Nanobody replacements at the surface of a Terrabacteria ATPase

The binder covers a largely helical patch on an ATPase from the Terrabacteria group, where nonpolar side chains lie among charged ones. The target sequence may be just one domain of that protein.

Target: MQNTMEEQHIVGKTKDRGFQIGVRKTFPISLEQAWKLIVSPEGIRLWLGDVDDFYLVKGHIYQTRDGASGKVGVVNFRENIRLTWQPPQWSQASTIQVRVIPSRNKTVIGFHQEQLAGPLEREQMRQRWARVLDELQALL

Starting nanobody: DVQLVESGGGLVQPGGSLRLSCAASESIAGIKYLAWYRQGPGEQRELVAVIKIDGSTKYADSVKGRFTISRDNAKNMVYLLMSNLRPEDTAVYYCNRLGYSPWGQGTQVTVSS

Computed backbone of the complex, before any changes:
């Protein structure tokens, strides 16, 4: 009799990226305006946190005032940003991706995060990204 | 560092009104965004209203037409006038510079018969 070991798929987990979450919202602005919003000092404070001397370029290492740290990995103009992000209380880094996606005469802004350690961290980040999207819309 | 201290919460009947106050430790005249958030039991904070330096305002859909944010730069005060209150408005309310840490203690609003 063969023993078969199959991993049960857990909602929000993939085999090579851990737990992940995506939250998005459509904004009544152009792609250009959405990108400017995301990379602005006010935008960065809302979605990433309070940073000093932050440069949105590949390889830049950063720390937020509340102690989260990471490294900028990808910056594609008017497309996406990927960076690692680890608050001091987490045992592992995660990867955040911010996307701006044109949709007719509007733009979708999306936050995706992967390598989350578990369902509690995923739910924490879901709520945070939903709030961040509301805050970004308030800047318009 | 600007400290923002919330007050004016309390117990109020459904349909009632309440005005929340937020006292700033320094001038708010140059602050671009001032906001009220709220946090219900077991929930994370959500944005309720924002007032910009030019006086323009934005509101969450759940409170449009019922809540009014204002700022008095001379008195270093931010206000939230809440009208036609509903049980779902029960929360701790926070005044903040649109997501700046740290947060104040907040002021409890309870809408109950």
């Amino acid at each position: 009799m063969q023993n078969t070991m199959e991993e049960q798929h857990i909602v929000g987990k993939t085999k090579d990226r851990g737990f992940q979450i995506g939250v998005r919202k459509t904004f009544p602005i152009s792609l250009e305006q959405a990108w400017k919003l995301i990379v602005s000092p006010e935008g960065i404070r809302l979605w990433l946190g309070d940073v000093d001397d932050f440069y949105l370029v590949k390889g830049h290492i950063y720390q937020t005032r509340d102690g989260a740290s990471g490294k900028v990995g990808v910056v594609n103009f008017r497309e996406n940003i990927r960076l690692t992000w680890q608050p001091p209380q987490w045992s592992q880094a995660s990867t955040i991706q911010v996307r701006v996606i044109p949709s007719r005469n509007k733009t979708v802004i999306g936050f995706h995060q992967e390598q989350l350690a578990g369902p509690l961290e995923r739910e924490q980040m879901r709520q945070r990204w939903a709030r961040v999207l509301d805050e970004l819309q308030a800047l318009l | 560092d600007v400290q923002l201290v919330e007050s004016g919460g309390g117990l109020v009947q459904p349909g009632g009104s309440l005005r929340l106050s937020c006292a700033a430790s320094e001038s708010i005249a140059g602050i671009k965004y001032l906001a009220w958030y709220r946090q219900g039991p077991g929930e994370q904070r959500e944005l309720v209203a924002v007032i910009k330096i030019d006086g323009s305002t934005k509101y969450a859909d759940s409170v449009k037409g019922r809540f009014t944010i204002s700022r008095d730069n001379a008195k270093n005060m931010v206000y939230l006038l809440m009208s036609n209150l509903r049980p779902e408005d029960t929360a701790v309310y926070y005044c903040n510079r649109l997501g700046y840490s740290p947060w104040g203690q907040g002021t409890q609003v309870t809408v109950s018969s």

Numbering runs sequentially along each chain and follows no antibody scheme. The nanobody's three variable loops, CDR1 to CDR3, and part of its framework meet two stretches of the target: one around Glu42, Arg45 and Leu46, and a helix running through Glu135, Ala138 and Leu139 toward the last residue, Leu140. Every structure and every effect on binding described here comes from computation rather than experiment. Each mutant is made from, and compared with, the best design so far, called the parent.

Mutant 1. The first replacement is lysine 58 to tyrosine, in CDR2. The lysine lies against the target's Ala138 and hydrogen-bonds to the backbone of Leu140. The change is expected to help, and this mutant becomes the parent. Tyr58 gives up the hydrogen bond but rests on both Gln137 and Ala138, suggesting that a broad ring suits this helix surface better than a flexible, charged chain.

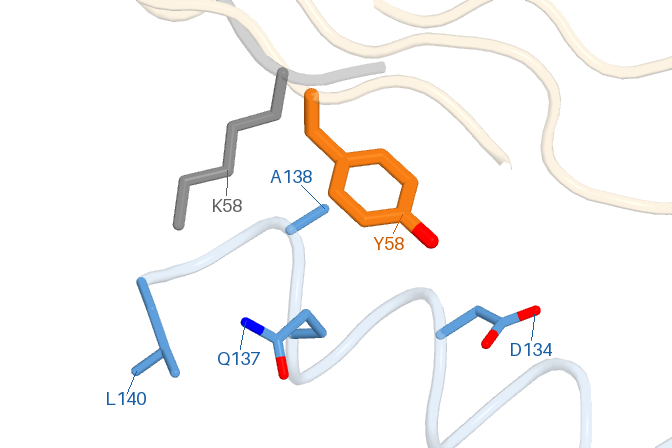
Lysine 58 to tyrosine beside the target's Gln137 and Ala138, with the old side chain gray, the new one orange and target residues blue. Dashes in these pictures mark polar contacts in a single prediction; the text counts only contacts that most of the models share.

Mutant 2. Two replacements come together: lysine 52 to tyrosine in CDR2, and tyrosine 100 to tryptophan in CDR3. Lys52 hydrogen-bonds to the backbone of the target's Leu140, while Tyr100 leans on its Arg45. The pair is predicted to be very harmful. No reliable binding arrangement emerges, so there are no new contacts to inspect, and neither change can be singled out.

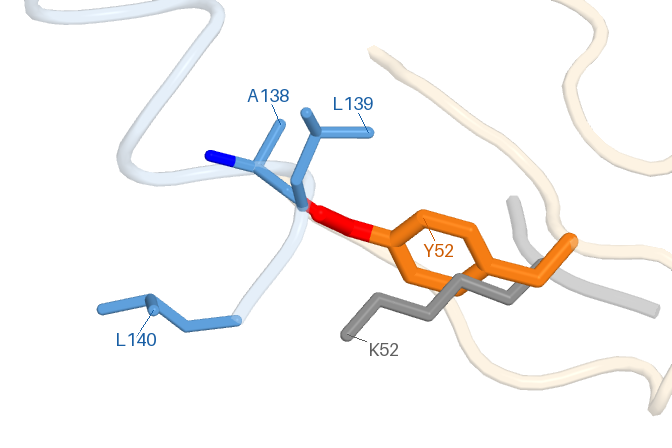
Lysine 52 to tyrosine, near the target's Ala138, Leu139 and Leu140.

Mutant 3. Glycine 99 to aspartate adds a side chain where CDR3 only grazes the target's Arg45 and Leu46. This is expected to hurt badly, and the nanobody cannot be placed with confidence. An acid near an arginine looks attractive, but the position may force the carboxylate against backbone oxygens or nonpolar atoms instead.

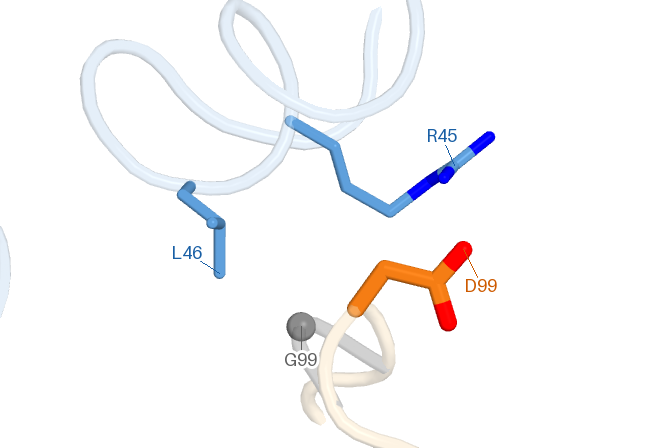
Glycine 99 to aspartate, overlaid on the parent's pose beside the target's Arg45 and Leu46.

Mutant 4. Lysine 52 to glutamate reverses the charge of the residue that bonds to the target's Leu140 backbone. The replacement is predicted to be severely harmful, leaving no dependable model of the complex. Lysine can donate a hydrogen bond to a backbone oxygen, whereas a charged glutamate cannot and would probably be repelled.

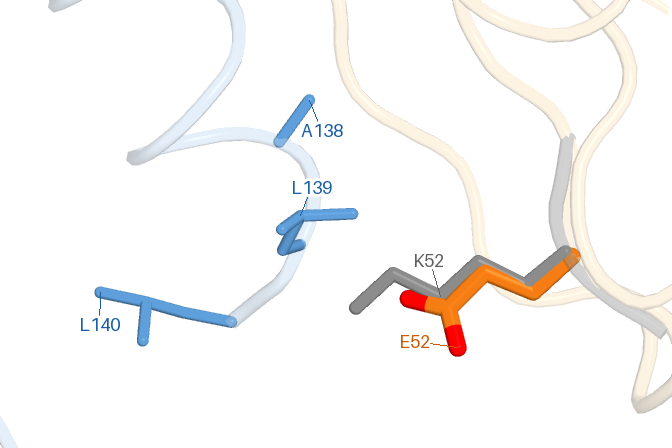
Lysine 52 to glutamate, superimposed on the parent's pose near the target's Ala138, Leu139 and Leu140.

Mutant 5. Lysine 52 to valine puts a short, nonpolar side chain in place of the same link to the target's Leu140. It is expected to hurt greatly, and the pose is again uncertain. Since valine carries no charge, repulsion cannot be the whole explanation at this position. Losing lysine's reach and its positively charged donor group is the likelier common cause.

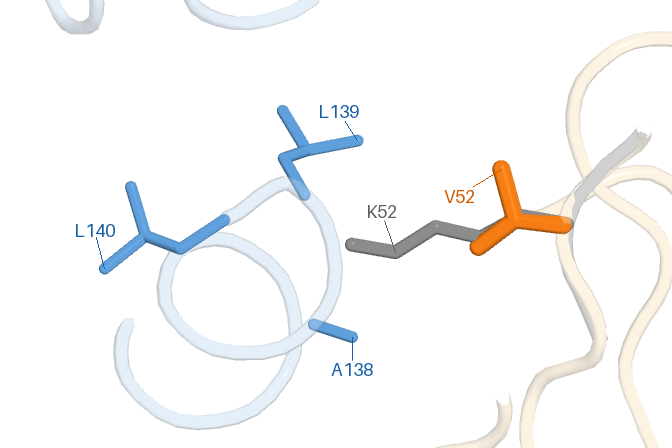
Valine replacing lysine 52, laid onto the parent's pose by the target's Ala138, Leu139 and Leu140.

Mutant 6. In CDR1, tyrosine 33 to tryptophan enlarges a ring that sits against the target's Leu139. The larger ring is predicted to be very harmful. Trp33 still touches Leu139 and reaches Glu42 as well, so the contacts do not explain the loss. Touching more of the target need not mean fitting it better.

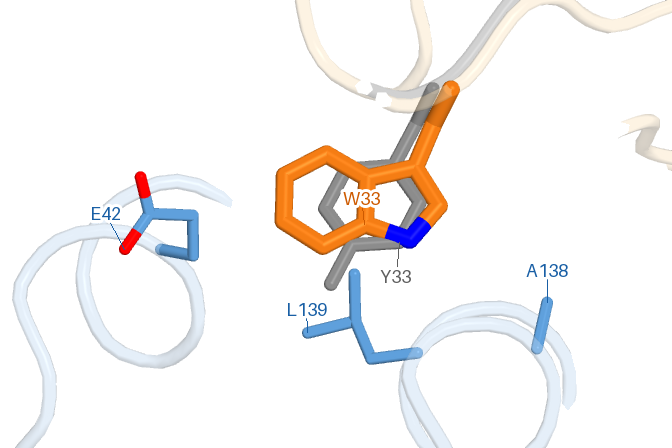
Tyrosine 33 to tryptophan, with the target's Glu42, Ala138 and Leu139.

Mutant 7. This mutant combines lysine 52 to glycine with leucine 98 to phenylalanine in CDR3. In the parent, Lys52 bonds to the target's Leu140 backbone, and Leu98 nestles against its Glu135 and Leu139. Together they are expected to hurt severely, and no convincing complex forms in the model. Removing the lysine could account for that alone, so little is learned about phenylalanine at 98.

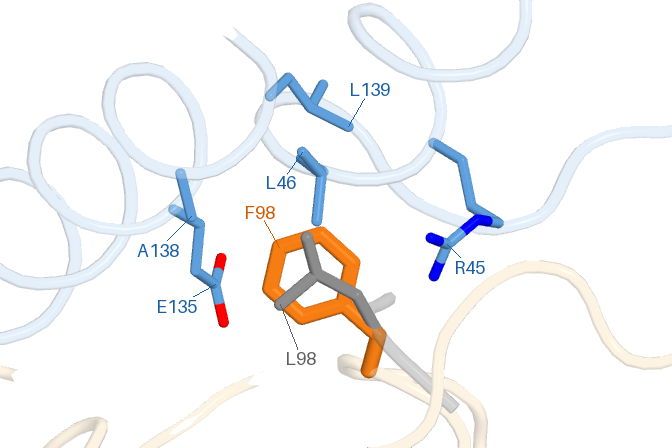
Leucine 98 to phenylalanine among the target's Arg45, Leu46, Glu135, Ala138 and Leu139.

Mutant 8. Both replacements fall in CDR3: leucine 98 to methionine and serine 101 to threonine. Leu98 contacts the target's Glu135 and Leu139, while Ser101 has no lasting partner. The combination is predicted to be very helpful and becomes the parent, retaining Tyr58. Met98 keeps both contacts and adds the target's Leu46, and Thr101 hydrogen-bonds to the target's Asp50 through both backbone and side chain. Elsewhere, Lys52 settles against Leu139 and Tyr58 leaves Gln137. Flexible methionine may fit better between the two leucines, and branched threonine may steady the loop, but their contributions cannot be separated.

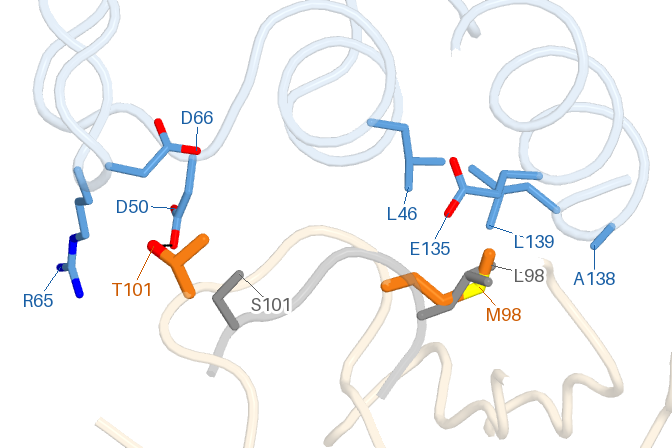
Leucine 98 to methionine and serine 101 to threonine, with target residues including Leu46, Asp50, Glu135 and Leu139.

Mutant 9. Lysine 32 to arginine and tyrosine 33 to isoleucine alter neighbours in CDR1. Lys32 forms a salt bridge with the target's Glu42, and Tyr33 covers its Leu139. This pair is expected to hurt. Both contacts survive with the new residues, and Lys52 even gains a hydrogen bond to the Leu139 backbone. Isoleucine may cover the leucine less well than a flat ring, though arginine could equally be responsible.

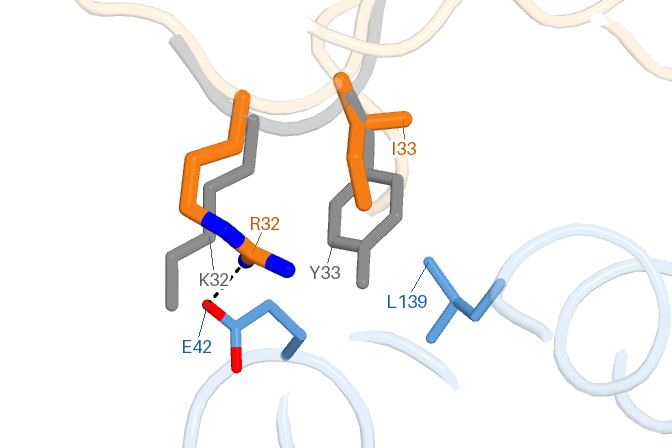
Lysine 32 to arginine and tyrosine 33 to isoleucine, facing the target's Glu42 and Leu139.

Mutant 10. Glycine 99 to tryptophan places the largest side chain where the parent just brushes the target's Arg45, Leu46 and Asp50. The result is predicted to be extremely harmful, with no trustworthy pose. The loop probably runs too close to the target to accommodate so much bulk.

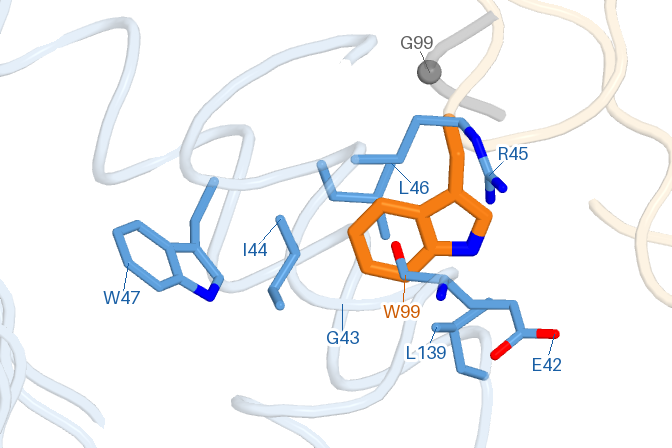
Glycine 99 to tryptophan, overlaid on the parent's pose near target residues including Arg45, Leu46 and Trp47.

Mutant 11. Tyrosine 100 to asparagine swaps the ring lying on the target's Arg45 for a small amide. The swap is expected to hurt. Asn100 hydrogen-bonds to the target's Asp50, and the backbones of the nanobody's Arg97 and Met98 now bond to Arg45. In the framework, Gln44 trades the target's Gln124 and Gln127 for Arg131, while Val50 of CDR2 loses the target's Ala138. The new polar contacts apparently fail to repay the lost packing.

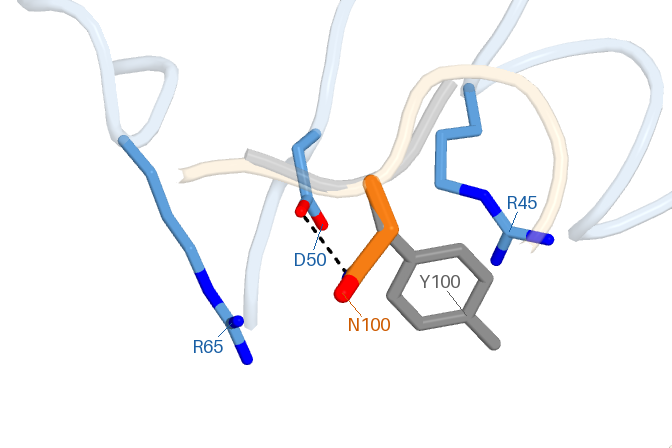
Tyrosine 100 to asparagine, near the target's Arg45, Asp50 and Arg65.

Mutant 12. Lysine 52 to asparagine accompanies tyrosine 100 to glycine. Lys52 now both touches the target's Leu139 and bonds to its Leu140 backbone, and Tyr100 rests on its Arg45. The two are predicted to be highly harmful, and the binding mode is left unresolved. Asparagine can donate a hydrogen bond but is short and uncharged, while glycine removes the ring entirely. Either could matter.

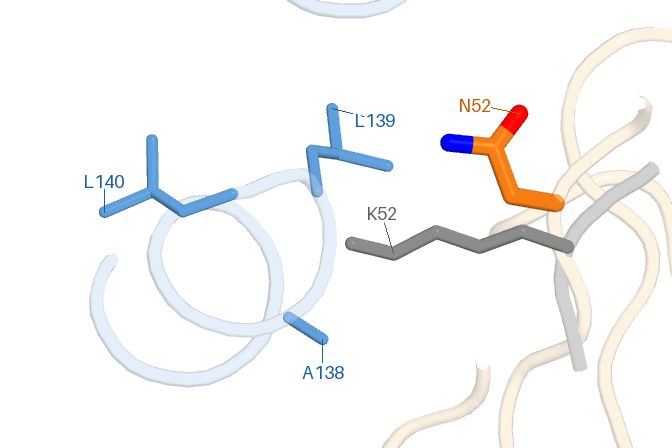
Lysine 52 to asparagine, beside the target's Ala138, Leu139 and Leu140.

Mutant 13. Tyrosine 33 to lysine exchanges the ring on the target's Leu139 for a charged chain. This is expected to hurt a great deal. Lys33 still touches Leu139, and Lys52 gains a bond to that residue's backbone, but Lys32 loses its salt bridge to the target's Glu42. Tyrosine's particular shape may both cover the leucine and help position its neighbour.

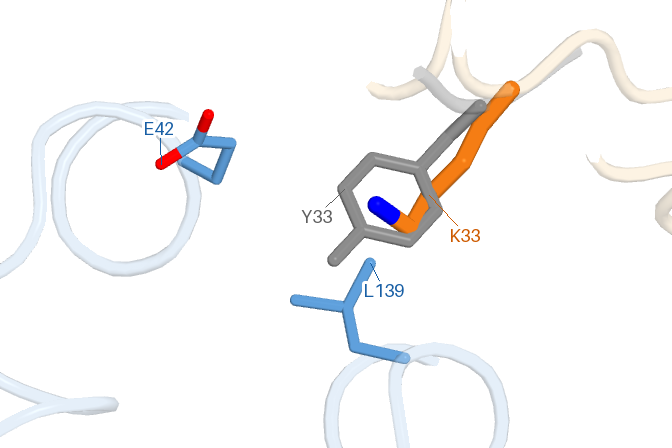
Tyrosine 33 to lysine, with the target's Glu42 and Leu139.

Mutant 14. Glycine 99 to asparagine introduces a neutral amide at the glancing contact with the target's Arg45, Leu46 and Asp50. It is predicted to be harmless, though with no clear gain, so the parent stays. Asn99 lies against Arg45 and hydrogen-bonds to its backbone. Thr101 loses its side-chain bond to Asp50 but gains a backbone bond to the target's Arg65, and Gln44 shifts from the target's Gln127 to Arg131. Gains and losses seem to cancel. Position 99 can therefore hold a side chain, and aspartate's difficulty, seen in an earlier parent, probably lies in charge rather than size.

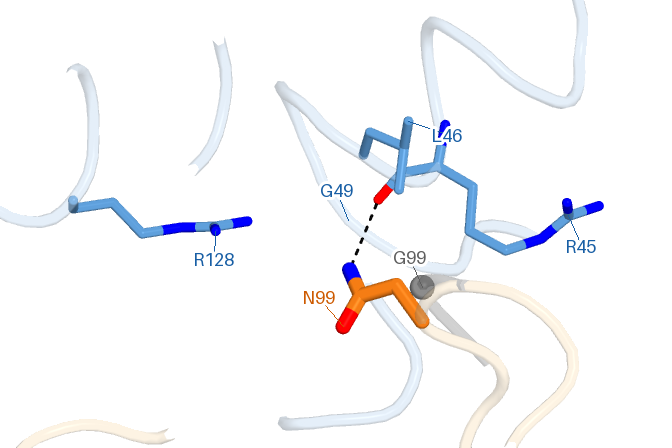
Glycine 99 to asparagine, with target residues including Arg45 and Leu46.

Mutant 15. Tyrosine 33 to aspartate is paired with tyrosine 100 to tryptophan, changing the rings that meet the target's Leu139 and Arg45, respectively. The pair is expected to hurt badly. Both new residues keep those partners, and Lys52 adds a bond to the Leu139 backbone. An acid against a leucine is a plausible cause, given how other replacements at 33 fare, but tryptophan at 100 is never tested alone.

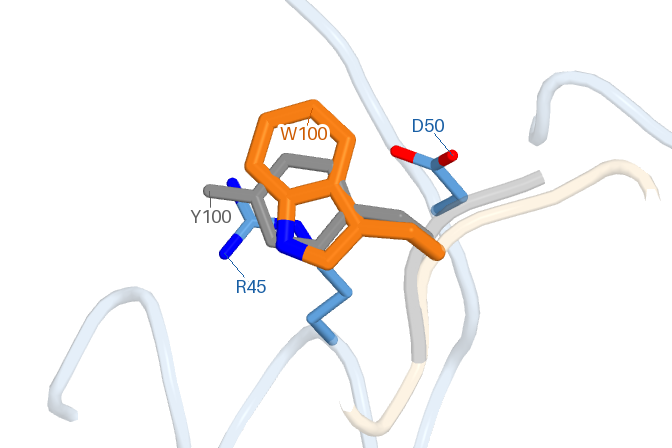
Tyrosine 100 to tryptophan, near the target's Arg45 and Asp50.

The best design overall is mutant 8, which carries lysine 58 to tyrosine, leucine 98 to methionine and serine 101 to threonine. Its interface is modelled with confidence, and it is predicted to bind far better than the starting nanobody.

Final nanobody: DVQLVESGGGLVQPGGSLRLSCAASESIAGIKYLAWYRQGPGEQRELVAVIKIDGSTYYADSVKGRFTISRDNAKNMVYLLMSNLRPEDTAVYYCNRMGYTPWGQGTQVTVSS

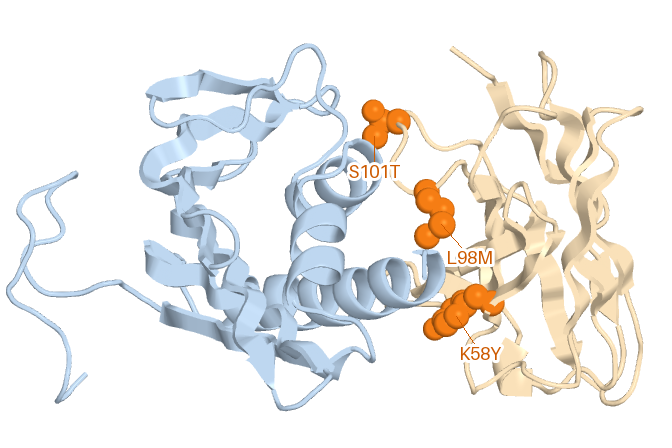
The whole final complex, with the target pale blue, the nanobody pale orange and side chains that differ from the start as orange spheres.

Against this target, the predictions favor a close fit around Ala138, Leu139 and Leu140. On the nanobody, that means tyrosine at 33 over Leu139, tyrosine at 58 on Ala138, and a long, positive lysine at 52 to reach the Leu140 backbone. In CDR3 they favor methionine at 98 together with threonine at 101, engaging the target's Leu46, Leu139 and Asp50, plus tyrosine at 100 against Arg45 and glycine or asparagine at 99.

Supporting contacts, never tested on their own, include salt bridges from the nanobody's Lys32 and Asp1 to the target's Glu42 and Arg65. Its Tyr37 and Leu47 also meet the target's Glu135, Val50 meets Ala138, and Gln44 meets Gln124 and Gln127.

The predictions argue against replacing Lys52 or Tyr33, since every mutant that does so fares worse, and against an acid or a bulky ring at 99. They also discourage trading the ring at 100 for extra hydrogen bonds: on this surface, well-fitted packing appears to matter more than simply adding contacts.